# Fitting a helical minibinder to glycine cleavage system H protein

This site on bacterial glycine cleavage system H protein posed a mixed chemical problem. Its strands and loops displayed a phenylalanine and several valines among acidic side chains, so a binder had to cover greasy surface while leaving the nearby charges with water or a partner.

A 63-residue minibinder was varied by script, with each set of swaps made on the best design so far, the incumbent. Every structure and outcome here was computed rather than measured.

Target sequence: MKFTEEHEWLREEDGEMVVGITIHAAEQLGDVVFVELPEEGTVVSKDDEVVVIESVKAASDILAPVDGEITEVNSALADNPSLVNEDPQGDAWFFKMKISDPSQLDEFMDEAGYQKFIG

Starting binder sequence: SARGLLRRLMKGLRERVAEDRLEAAFRELAERVRRIVREARSDEEVIRRGLRAFEEVLAKAQQ

The two are predicted to dock like this:
């Protein structure tokens, strides 16, 4: 599992990348009340805005961590945004994507590095 | 387009609603917009109905 400085987690599943936010990010956001998901099939470049998250305390975006194509979105989050707070690194995955260039993952942290990053 | 509409409307609530009423206003607006996005057939409808929902939520929060 890889982690970004933007508090995203990335895991491989069946040749695709699954993307969500960390427990730390979900705690910093507070109660999530709205999630705006991308359309499946959207081609993205690294740092494109992909997901909009609104909470009582704050707003956040999930940016595309790498270049690729969105293949699946977790529609349960649009209907039940609080799942983001309940199980951020499990059931509350946001989207899956195909990655154009796997070398873009080389800059990301493992879990130990991420824990050190957040202090 | 309608993308990012809720973000702009939430910012409007933060600027106009007292802190002790803000959470209830956020939750109500988010609920209404989720329903609008599910039901609407165009970005224009989302924007129009979203702005109306914002005005109603704001008015209630300022009573």

## 1. E to I at position 23, F to M at position 26

On the binder's second helix, E23 and F26 both rested against target V56, and E23 sat near the like charge of target D31. The predicted result was a neutral change, so the starting design stayed.

I23 touched target D31 and V56, while M26 touched target V33 and V56. Contacts elsewhere were both gained and lost, which may have masked any benefit from removing the repulsion.

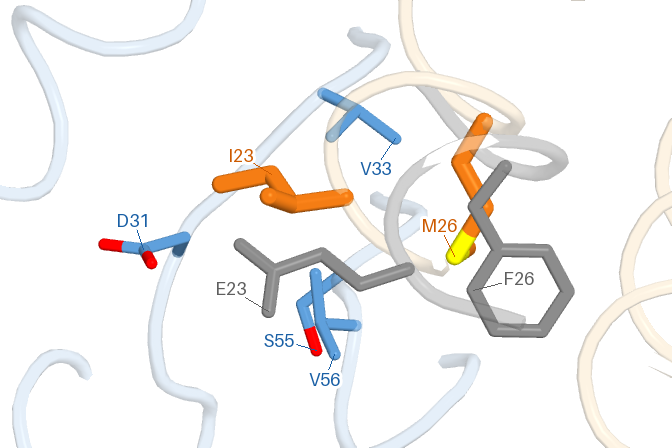
E to I at position 23 and F to M at position 26, with old side chains gray, new ones orange, and target D31, V33, S55 and V56 blue. These views use one predicted model apiece and draw its polar contacts as dashes; the description keeps to bonds found in a majority of the models.

## 2. E to D at position 23, A to Q at position 30

Binder E23 lay by target D31 and V56, and the small A30 sat against target V33. This variant's predicted affinity sank below the incumbent's.

No reliable bound arrangement emerged. Aspartate kept the negative charge and glutamine may have crowded a close contact, but neither swap was tested alone.

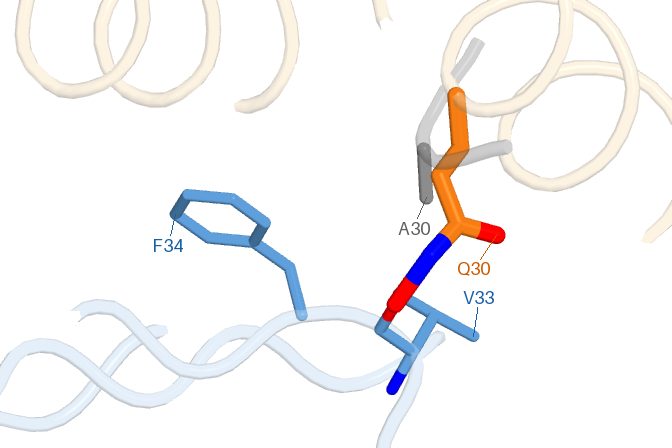
A to Q at position 30, beside target V33 and F34.

## 3. R to Y at position 3

R3, in the binder's opening loop, lay against target E36, formed a salt bridge with it, and hydrogen-bonded to the backbone of target V50. If tested, the tyrosine variant would be expected to come out behind the incumbent.

Its placement on the target was uncertain. Tyrosine can hydrogen-bond but carries no positive charge, which probably mattered beside this acidic patch.

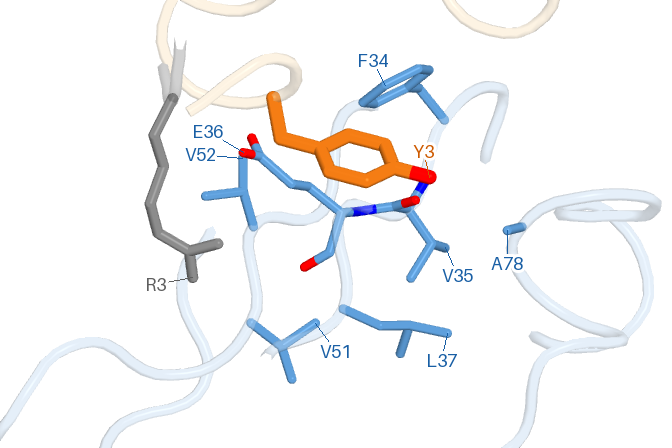
R to Y at position 3, laid onto the earlier design's pose near target F34, E36 and V52.

## 4. R to N at position 3, R to K at position 38

Binder R3 paired with target E36, and binder R38 with target D79. The variant was predicted to bind worse.

It had no dependable docking position. Lysine preserved a charge whereas asparagine removed one, making position 3 the likelier cause, though the pair could not be separated.

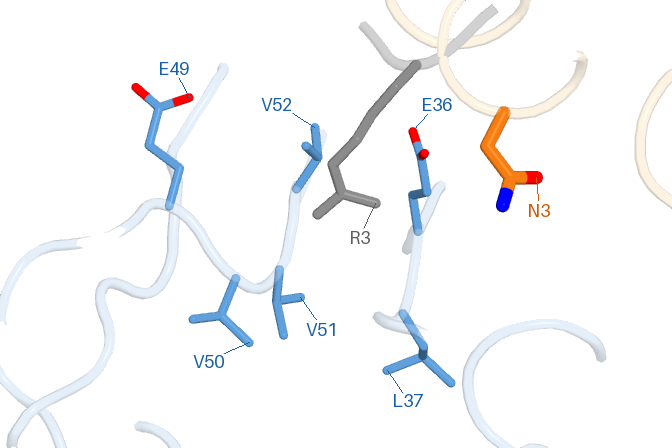
R to N at position 3, near target E36, E49 and V50.

## 5. R to L at position 3, V to M at position 46

Binder R3 reached target E36 and V50, while V46, on the binder's third helix, had no lasting target contact. The modelled grip was looser than before.

The complex was again poorly defined. Leucine could offer no charge to the target's acids, and methionine might also have disturbed the binder's own packing.

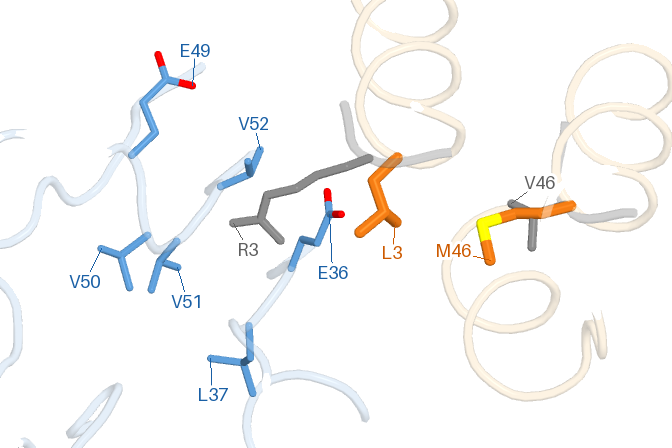
R to L at position 3 and V to M at position 46, laid onto the earlier design's pose with target E36, V50 and V52.

## 6. L to R at position 6, E to L at position 23

L6, on the binder's first helix, leaned on target F34, and binder E23 on target V56. In the prediction, this pair was a setback.

No trustworthy contacts could be read. Since a hydrophobic residue at position 23 had been tolerated in design 1, suspicion fell on the long, charged arginine replacing a nonpolar contact.

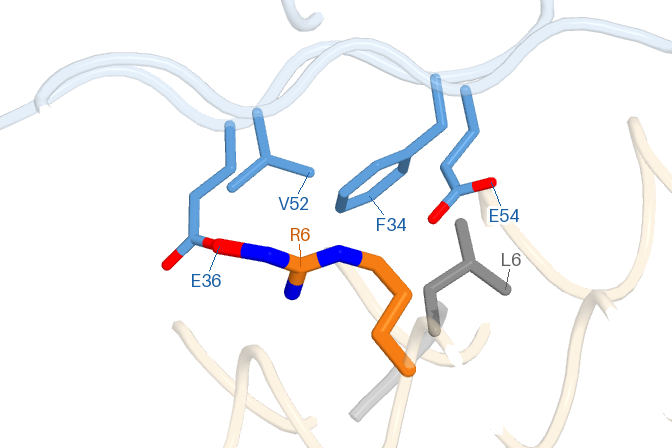
L to R at position 6, beside target F34, E36, V52 and E54.

## 7. M to Y at position 10, V to M at position 33

Binder M10 only grazed target V33 and E54, while the binder's own V33 met target F34. Computed affinity fell below the incumbent's.

The prediction did not settle on a binding mode. A rigid ring may have fitted poorly where flexible M10 had been, but no contacts were available to confirm that.

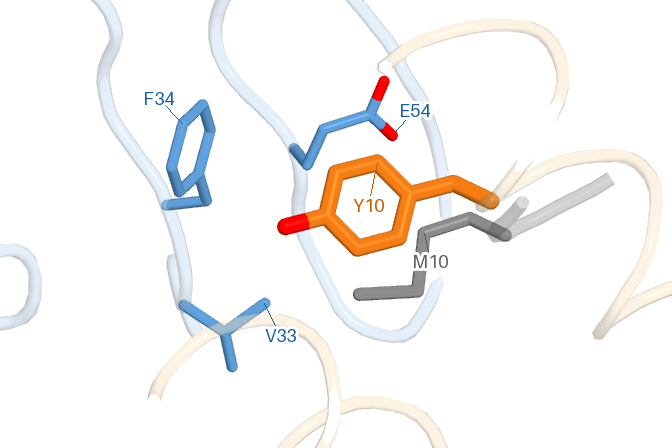
M to Y at position 10, near target V33, F34 and E54.

## 8. L to A at position 6

The incumbent was still the starting design, with its L6 against target F34. In a test, the alanine variant would be expected to finish far ahead, and it became the incumbent.

A6 still touched target F34, and binder M10 now pressed against target E54. The smaller side chain may have let the first helix seat more comfortably, although the contacts changed little for so large a gain.

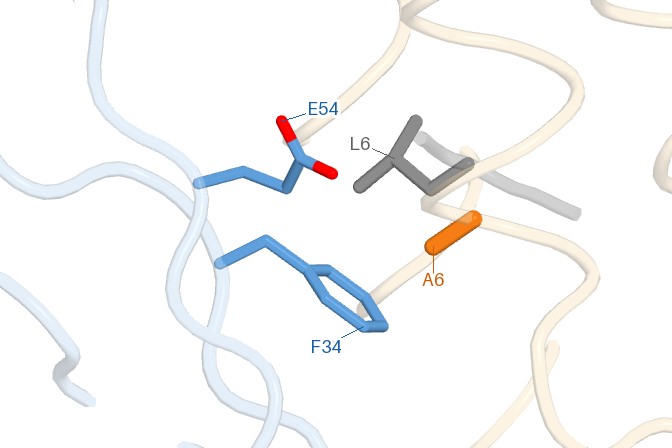
L to A at position 6, beside target F34 and E54.

## 9. F to Y at position 26, V to M at position 33

In the new incumbent, F26 covered target V33, S55 and V56, and binder V33 touched target F34. The variant was predicted to bind far better, and both swaps were carried forward.

Y26 kept the ring's contacts and added a hydrogen bond to target E54, while M33 stayed on target F34. Binder R14 lost its hydrogen bond to the backbone of target S55. The gain could have come from the new hydroxyl, from methionine fitting around the target's ring, or from both.

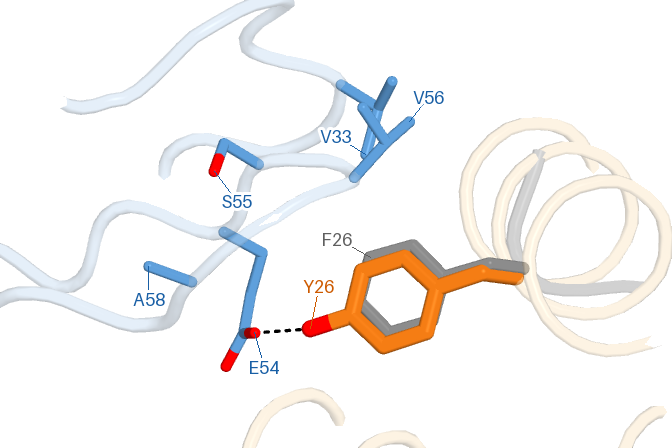
F to Y at position 26, among target V33, E54, S55 and V56.

## 10. A to I at position 6, Y to I at position 26

Binder A6 touched target F34, while Y26 spanned target V33, S55 and V56 and bonded to target E54. The modelled grip was tighter than before, and this design took over as incumbent.

I6 kept the contact with target F34, but I26 touched only target V56. Binder R7 gained a salt bridge to target E49, and binder R14 regained the target S55 backbone and reached target A58. Binder R3 lost its hold on target E36 and the target L37 backbone. The compact isoleucines may together have shifted the helices in favor of R7 and R14.

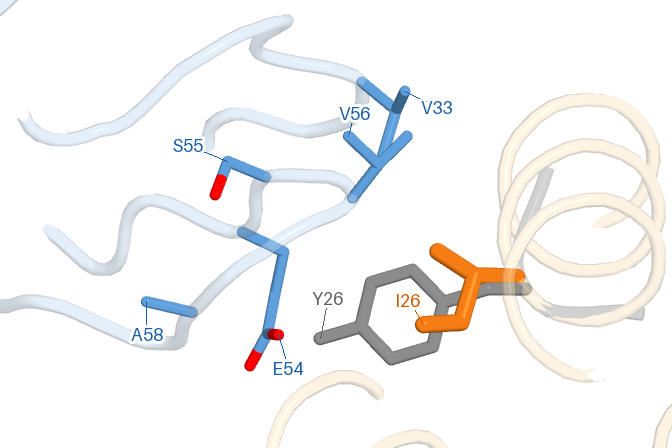
Y to I at position 26, near target E54, S55, V56 and A58.

## 11. R to Y at position 3, I to F at position 6

By now binder R3 only brushed target E36, while I6 rested on target F34. The computed verdict was a large setback.

Y3 lay against target E36 and V52, and F6 against target F34 and E54, so added contacts did not mean a better design. The lost charge, the bulk of the rings, or both may have outweighed them.

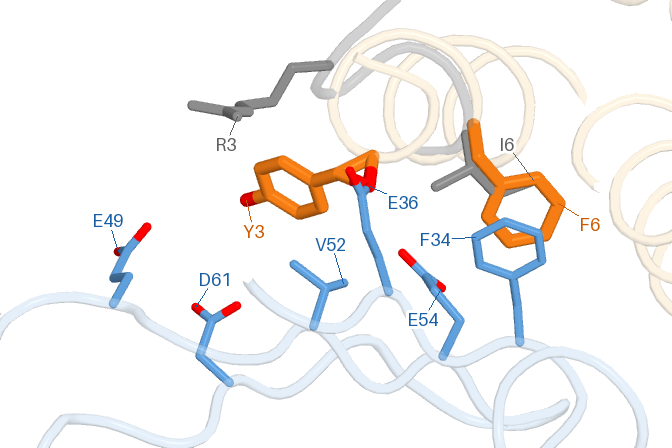
R to Y at position 3 and I to F at position 6, with the old binder laid onto the new pose beside target F34, E36, V52 and E54.

## 12. R to Q at position 3, A to L at position 30

Binder R3 skimmed target E36, and binder A30 nestled against target V33. Predicted affinity dropped far below the incumbent's.

No convincing complex was found. The design repeated two features of earlier losses, an uncharged position 3 and a larger position 30, and either could have been responsible.

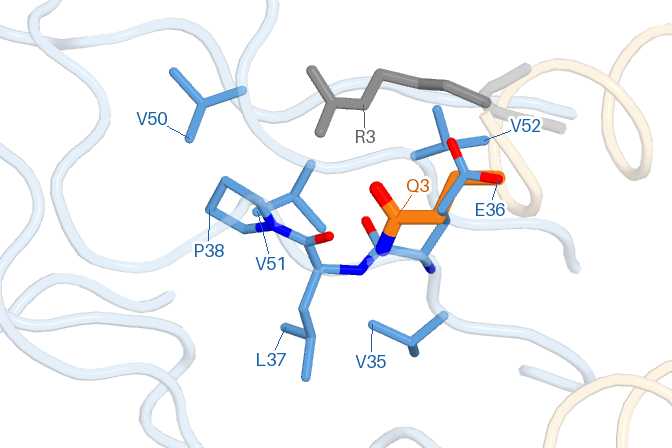
R to Q at position 3, laid onto the earlier design's pose near target E36, L37 and V50.

## 13. R to K at position 3, G to N at position 4

Binder R3 made glancing contact with target E36, to which G4 hydrogen-bonded through its backbone. If tested, this variant would be expected to come out level with the incumbent, which was retained.

K3 made the same faint contact and N4 kept the bond. Lysine's preserved charge probably helped, and a backbone bond need not depend on the side chain.

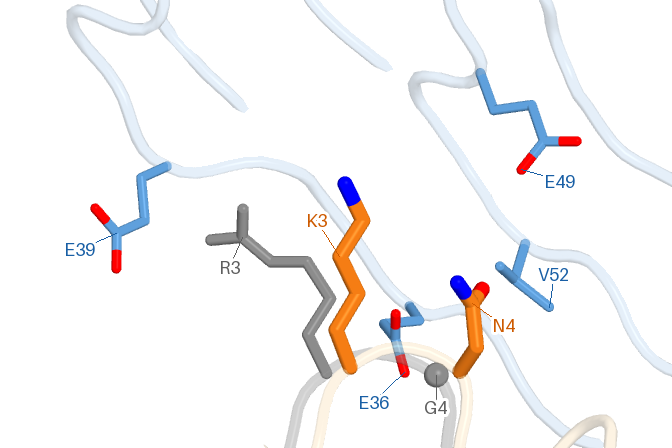
R to K at position 3 and G to N at position 4, near target E36, E39 and E49.

## 14. L to R at position 5, I to F at position 26

Binder L5 scarcely reached target E36, and I26 sat on target V56. The variant was predicted to bind far worse.

Its position on the target was unresolved, so contacts offered no explanation. Phenylalanine had served at position 26 in earlier incumbents, suggesting that either the ring suited the altered interface less well or the new arginine was disruptive.

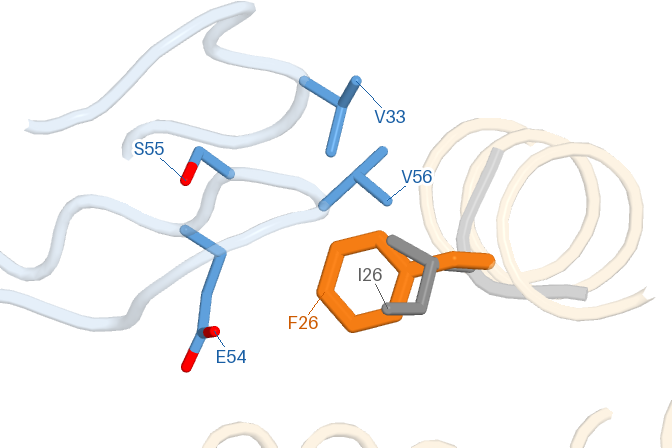
I to F at position 26, beside target V33, E54, S55 and V56.

## 15. I to M at position 6

Binder I6 lay against the ring of target F34. With methionine there, the computed grip was looser.

M6 still touched that ring, and binder R3 even recovered its salt bridge to target E36. The contacts did not explain the loss, but a preference for short side chains would fit both this result and alanine's advantage over leucine.

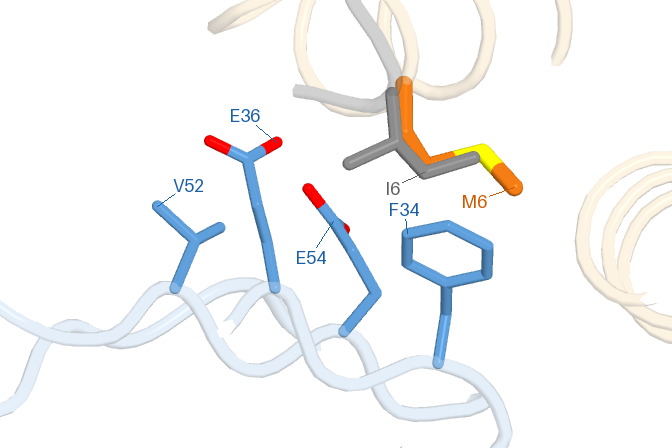
I to M at position 6, near target F34, E36, V52 and E54.

## 16. A to S at position 2

A2, in the binder's opening loop, hardly met target E36. The swap was a neutral change in the prediction, and the incumbent stayed.

S2 was just as peripheral, so its hydroxyl probably found little to engage on the target.

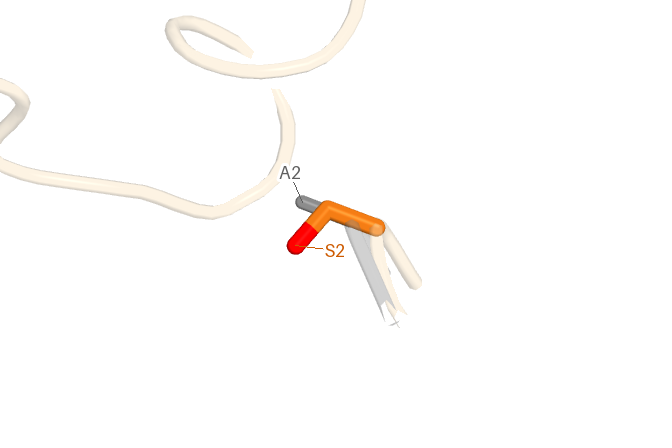
A to S at position 2, with no target residue close enough to be drawn.

## What this target wants from a binder

The best overall was design 10, predicted to bind far better than the start. It carried L to I at position 6, F to I at position 26 and V to M at position 33.

Final binder sequence: SARGLIRRLMKGLRERVAEDRLEAAIRELAERMRRIVREARSDEEVIRRGLRAFEEVLAKAQQ

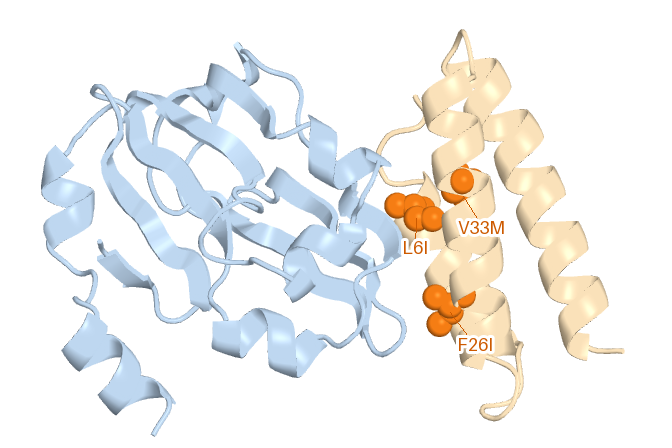
The whole final complex, with the target pale blue, the binder pale orange, and side chains that differ from the start as orange spheres.

The predictions favored a closely fitted nonpolar center, with binder I6 and M33 on target F34, binder A30 on target V33, and binder I26 on target V56. Position 6 did best with compact alanine or isoleucine. Position 26 accepted several largely hydrophobic side chains, though its swaps, like those at position 33, were never isolated.

Around that center, they favored arginines meeting acids and backbone. Binder R7 paired with target E49 and D61, binder R14 with target E54, and binder R27 with target D31. R14 also bonded to the backbone of target S55 and V56, while binder R34 bonded to that of target V33 and lay against target F34 and P81. The binder's backbone at position 4 held target E36.

The predictions argued against removing the positive charge at position 3, even without a steady salt bridge there, and against long or bulky side chains at position 6. More tentatively, since the evidence came from paired swaps, they disfavored enlarging position 30, placing tyrosine at position 10, or adding arginine at position 5.